Designing a nanobody against a CoA-binding domain

The target is a CoA-binding domain-containing protein from Ruminiclostridium sufflavum: MSGEKLLEEEMLEKRVWAVVGANQDPEKFGNRIYNKLKARGYEVYPVNPMYESIDGDKCYKDLSSLPVLPDVIDMVVSPKRGKAFIDEAASLGIRYIWLQPGTHDGGILKQIDELELQGVQACVLVALR

The starting nanobody, numbered sequentially like the target, is: QVQLVETGGGLVQAGGSLRLSCAASGNISGYIIKGWYRQAPGKQRELVAAIFVDGQPLYADSVQGRFTISRDNAKNAVYLQMNSLTPEDTAVYFCNAERNPDEDTWEDTNYWGQGTQVTVSS

All structures and outcomes here are computed predictions, untested by experiment.

What is the predicted effect on binding of changing the binder's I to M at position 32, F to L at 52, E to S at 103 and T to V at 105? Strongly negative. No reliable complex emerges. In the starting design, F52 in CDR2 lies against target F29, P101 and C123, and E103 in CDR3 forms a salt bridge with target K80. With four simultaneous replacements, the cause is unclear.

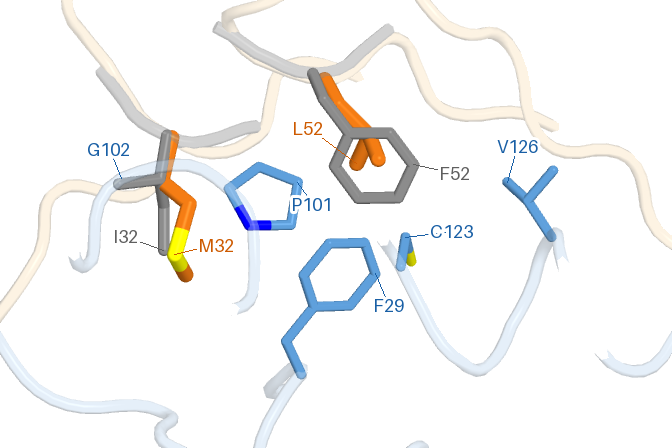
F to L at 52 and I to M at 32 near target F29, P101 and G102, with old side chains gray, new ones orange and target residues blue. Throughout, dashed lines are the polar contacts of just the one model drawn; the discussion ignores those that don't recur across predictions.

Take F to L at 52, D to E at 54, L to I at 58 and N to Q at 110: does predicted binding drop? Yes, it drops. L52 and Q110 keep their predecessors' contacts, and E54 reaches target P101, but I58 trades target R129 for V126, and binder N100 leaves target S78. Leucine can evidently occupy position 52, though it may fill the site less well.

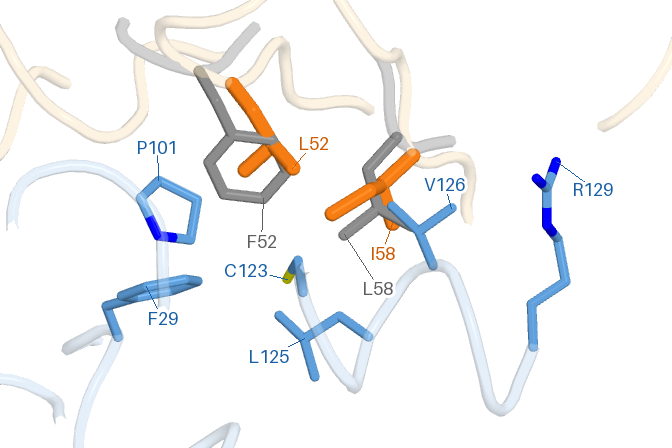
F to L at 52 and L to I at 58, with target F29, P101, L125 and R129.

With F to R at position 52, is the nanobody predicted to bind more strongly or more weakly? Much more weakly. This lone replacement leaves no convincing pose. Target F29, P101 and C123 offer a nonpolar surface, which probably suits a phenyl ring far better than a charged group that needs water or an acidic partner.

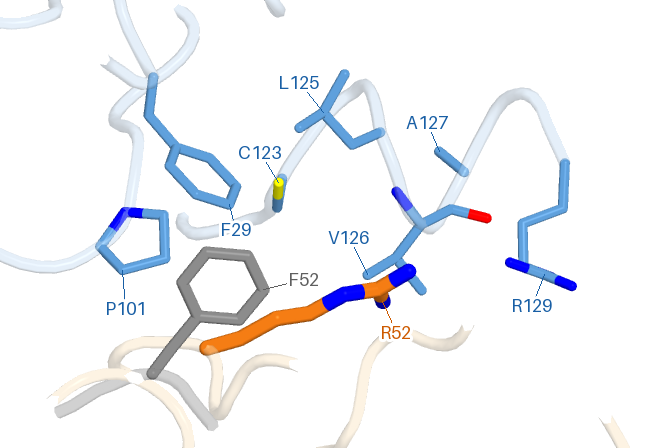
F to R at 52, laid onto the earlier pose, near target F29, P101 and C123.

Can D to Y at position 108 out-bind the starting design in the model? No, it falls short. This CDR3 residue keeps its backbone hydrogen bond to target K28, while its packing moves from K28 to target F29 and V76. Meanwhile binder V53, N100 and N110 each lose a contact, so fitting the ring may cost more than it earns.

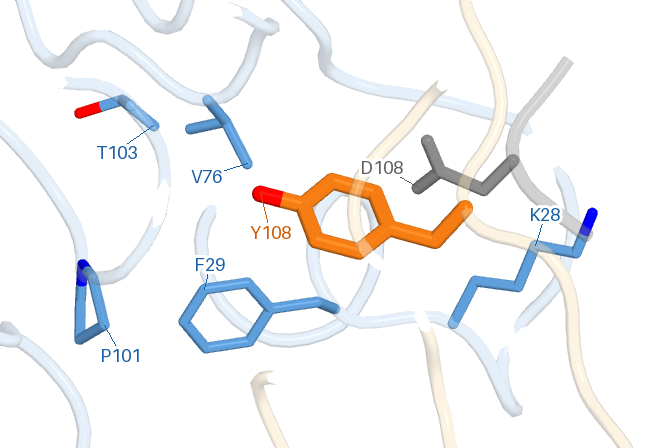
D to Y at 108, with target K28, F29 and V76.

How do L to V at 58 and E to W at 98 affect predicted binding? Very negatively. The complex cannot be placed with confidence. L58 had rested on target L125 and R129, while E98, in CDR3, lay against target K28 and hydrogen-bonded to the F29 backbone. Either shortening the first or crowding the second could be responsible.

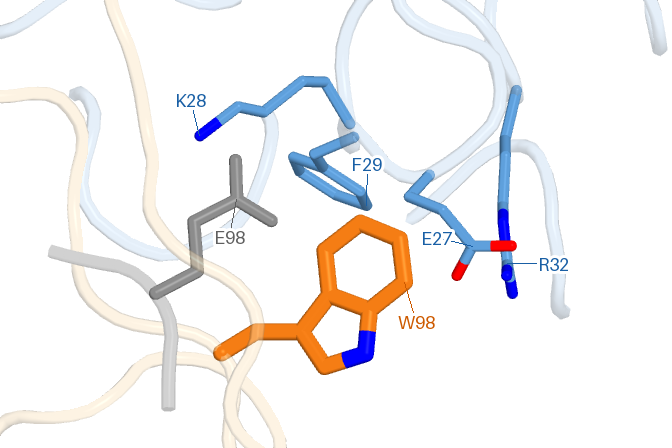
E to W at 98, with target E27, K28, F29 and R32.

Consider I to V at 32, P to K at 57, E to S at 103 and W to Y at 106: does predicted binding fall? No, it climbs, and this becomes the working design. The nanobody settles differently. V32 in CDR1 meets target G102, S103 exchanges the salt bridge to target K80 for a hydrogen bond to N23, and binder E98 pairs with target K28. K57 remains peripheral. Surprisingly, Y106 only grazes target R81, where tryptophan covered a broad patch. The gain may come from the new pose, and no single replacement can claim it.

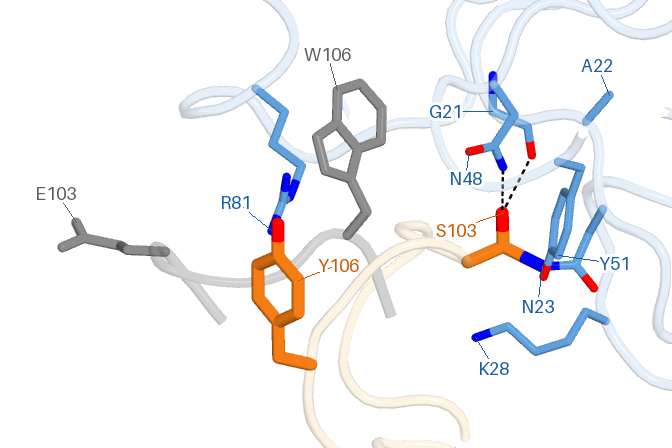
W to Y at 106 and E to S at 103 near target N23, N48 and R81, with the old binder laid onto the new pose.

Do D to V at 54, N to M at 100, D to Y at 104 and N to L at 110 make a stronger or a weaker predicted binder than the working design? A far weaker one. M100 gains extensive packing, including target F29, V76 and V77, but the pose moves. Y104 cannot keep the salt bridge to target R81, L110 loses the hydrogen bond to target E27, and V54 leaves target P101. New hydrophobic contact apparently fails to repay these losses.

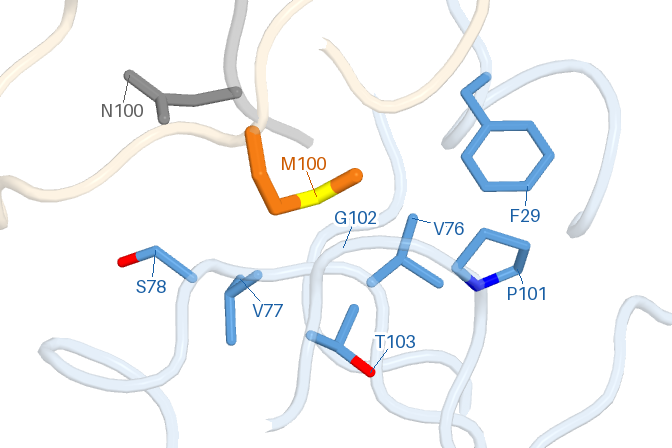
N to M at 100, with target F29, V76, V77 and S78.

Is D to F at position 108 expected to out-bind the working design? No, it roughly ties and is set aside. In this background the aspartate has no lasting target contact, and phenylalanine finds target V77. However, the pose shifts and binder E98 loses its salt bridge to target K28, so gain and loss may cancel.

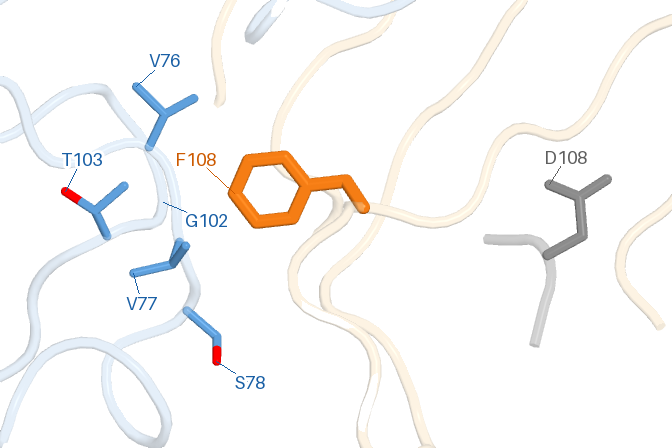
D to F at 108 near target V76 and V77, with the old binder laid onto the new pose.

What is the modelled effect on binding of D to F at 108 together with N to S at 110? Positive, and both are carried forward. S110 gives up the hydrogen bond to target E27, but the F108 backbone bonds to target K28 and binder Y106 settles against target P49, V77 and R81. Since F108 alone tied, serine makes the difference in this pairing, perhaps by giving CDR3 room to reseat.

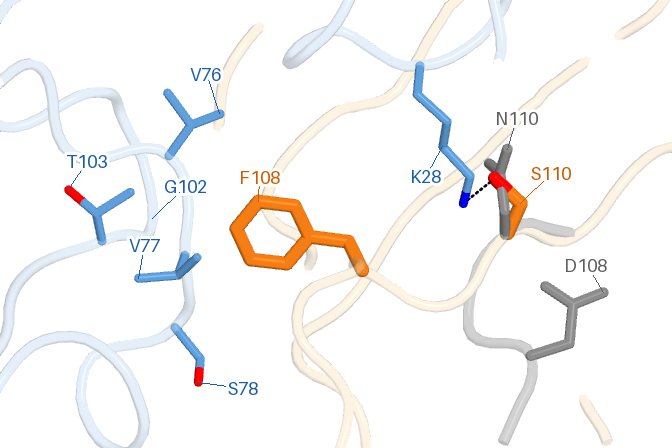
D to F at 108 and N to S at 110 near target K28 and V77, with the old binder laid onto the new pose.

Judge V to I at position 53: does predicted binding drop? No, it holds about steady, and valine stays. Valine in this CDR2 position rests on target P101, whereas isoleucine only brushes P101 and G102. The extra carbon seems to find nothing useful to fill.

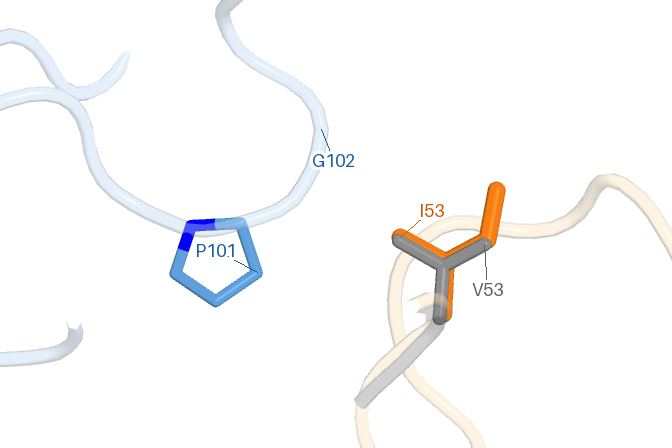
V to I at 53, with target P101 and G102.

Which better describes the prediction for A to W at 50 with Y to F at 106, stronger binding or weaker? Much weaker. No dependable pose is found. A50 sits at the edge of target F29, where tryptophan may be too bulky. Y106 had covered target P49, M50, V77, R81 and F85, and losing its hydroxyl could also matter.

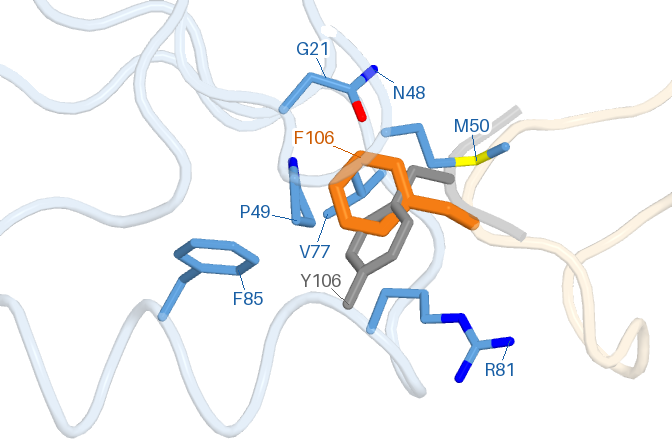
Y to F at 106, with target P49, M50, V77, R81 and F85.

Can D to Y at 104 with Y to E at 106 beat the working design's predicted binding? No, it falls short. The pose shifts and Y104 takes over much of the patch Y106 occupied, while E106 finds no stable partner. The salt bridges from position 104 to target K80 and R81 disappear, as do binder E107's hydrogen bonds. Relocating the ring seems to preserve packing at the expense of polar contacts.

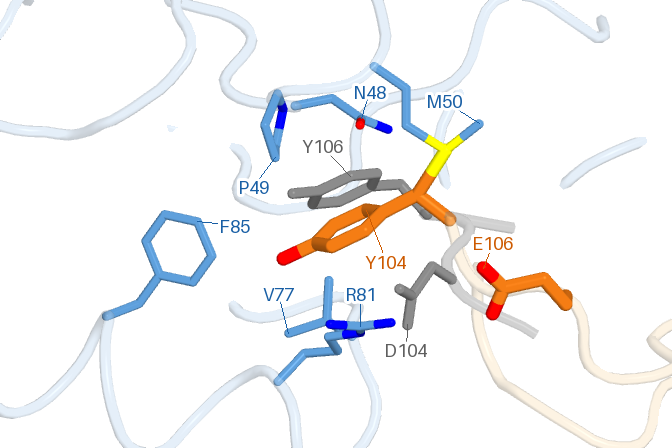
D to Y at 104 and Y to E at 106 near target P49, M50 and R81, with the old binder laid onto the new pose.

What does E to G at position 107 do to predicted binding? The effect is negative. This CDR3 glutamate hydrogen-bonds to target N23 and Y51 and leans on M50, and glycine keeps none of that. As the only replacement, it suggests the side chain is useful, although glycine may also loosen the loop.

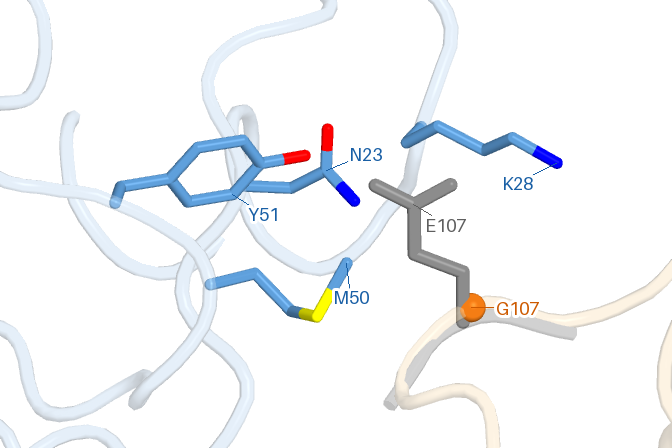
E to G at 107, with target N23, M50 and Y51.

Given D to M at 54 and L to E at 58, does computed binding drop? Yes, sharply. The model offers no trustworthy complex. D54 had touched target P101, and L58 had lain on target L125 and V126. A carboxylate is plausibly a poor match for those two hydrocarbon side chains, though methionine's share cannot be separated.

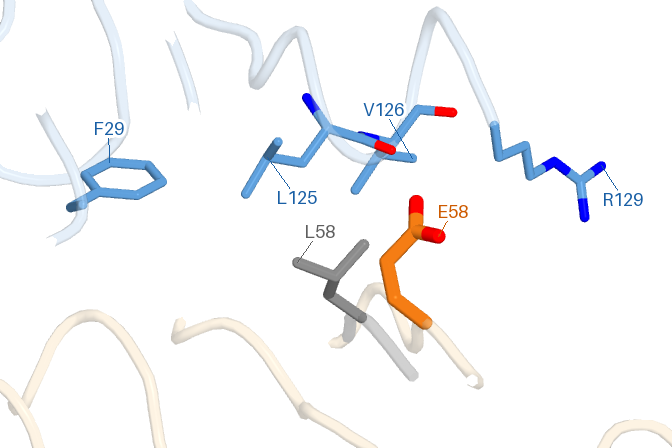
L to E at 58, with target L125, V126 and R129.

Is the binder with D to N at position 54 predicted to be stronger or weaker than the working design? Stronger, and it takes over as the working design. Asparagine touches target P101 as aspartate did. Nearby, binder Q56 gains packing on target A122 and a hydrogen bond to the C123 backbone, and binder E98 regains its salt bridge to target K28. Removing the charge while keeping a small polar shape may let CDR2 sit closer.

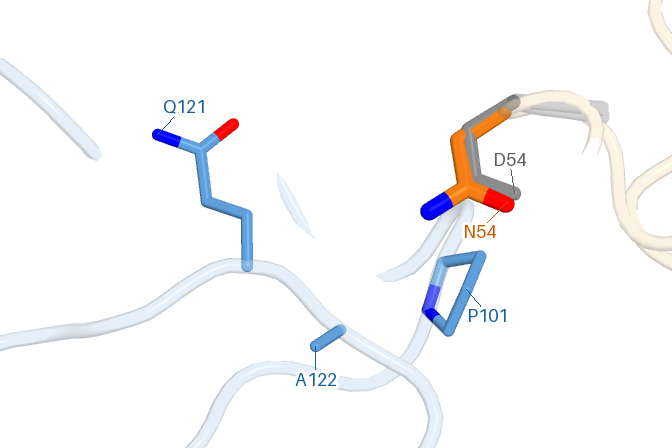
D to N at 54, with target P101, Q121 and A122.

Can I to L at position 33 out-bind the working design in the prediction? No, they are about level, and isoleucine is retained. Both isomers pack against target F29 from CDR1, so this spot appears to accept either branching pattern.

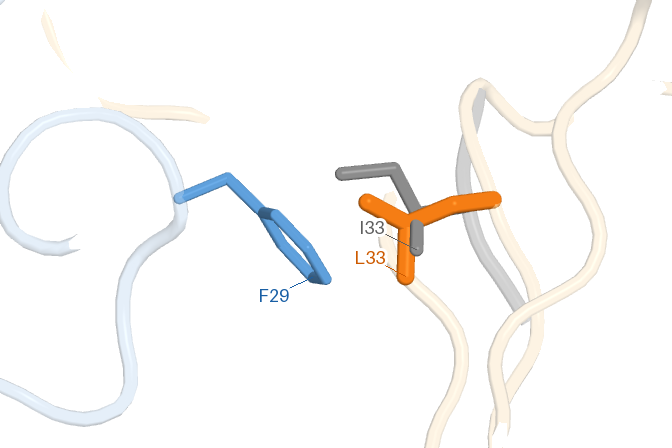
I to L at 33, with target F29.

What is the expected effect on binding of V to I at 32, N to D at 54, L to I at 58 and F to Y at 108? Strongly negative. D54 loses target P101, and binder Q56 loses target A122 and C123, consistent with undoing the asparagine gain. I58 again lets go of target R129. Y108 exchanges packing on target V76 and V77 for a hydrogen bond to the P101 backbone. I32 adds contact with target P101, evidently too little to compensate.

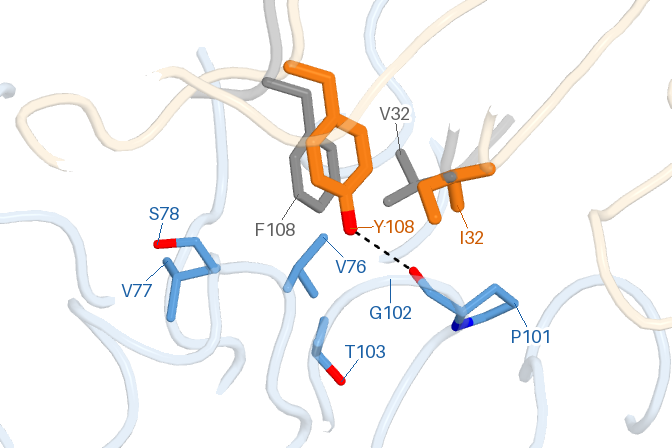
F to Y at 108 and V to I at 32, with target V76, V77, P101 and G102.

Weigh A to R at 50, F to K at 52, L to V at 58 and Y to F at 106: does predicted binding decline? Yes, steeply. No credible pose remains. Two positive charges replace nonpolar residues that lay on target F29, echoing the result with arginine at 52. The replacements at 58 and 106 may contribute, but neither has been tried alone.

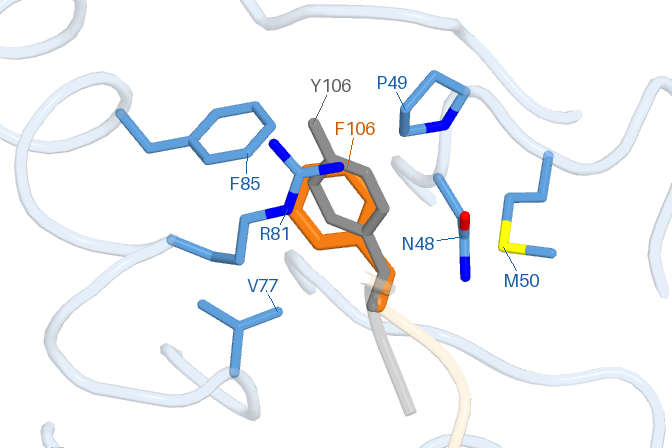
Y to F at 106, with target P49, M50, V77, R81 and F85.

The best design overall is the one completed by D to N at 54, which also carries V32, K57, S103, Y106, F108 and S110. It has a confidently modelled interface and is predicted to bind far better than the start. Its sequence is: QVQLVETGGGLVQAGGSLRLSCAASGNISGYVIKGWYRQAPGKQRELVAAIFVNGQKLYADSVQGRFTISRDNAKNAVYLQMNSLTPEDTAVYFCNAERNPDSDTYEFTSYWGQGTQVTVSS

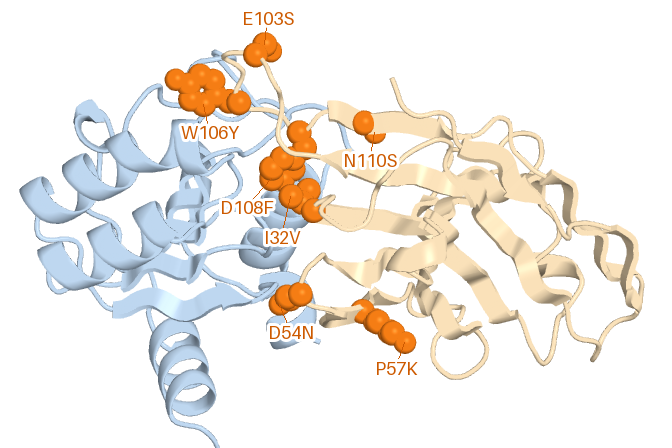
The final complex, with the target pale blue, the binder pale orange and side chains that differ from the start as orange spheres.

The predictions favor nonpolar cover for target F29 and P101, supplied by binder I33, L47, A50, F52 and V53, with L58 against target L125 and V126. Position 54 does best with a small neutral amide. In CDR3 they favor tyrosine at 106 on the patch around target M50 and F85, and phenylalanine at 108 on target V76 and V77, paired with serine at 110.

Polar contacts surround this packing. Binder E98 pairs with target K28, D104 with target K80 and R81, and E107 with target N23 and Y51, while framework Y37 and R45 hold target E27.

The predictions argue most directly against a positive charge at 52 and against removing the side chain at 107. Designs that alter L58, enlarge A50, or put tyrosine at 104 or phenylalanine at 106 also fare poorly, though always alongside other replacements. Extra packing tends not to pay when it displaces salt bridges and hydrogen bonds already in place.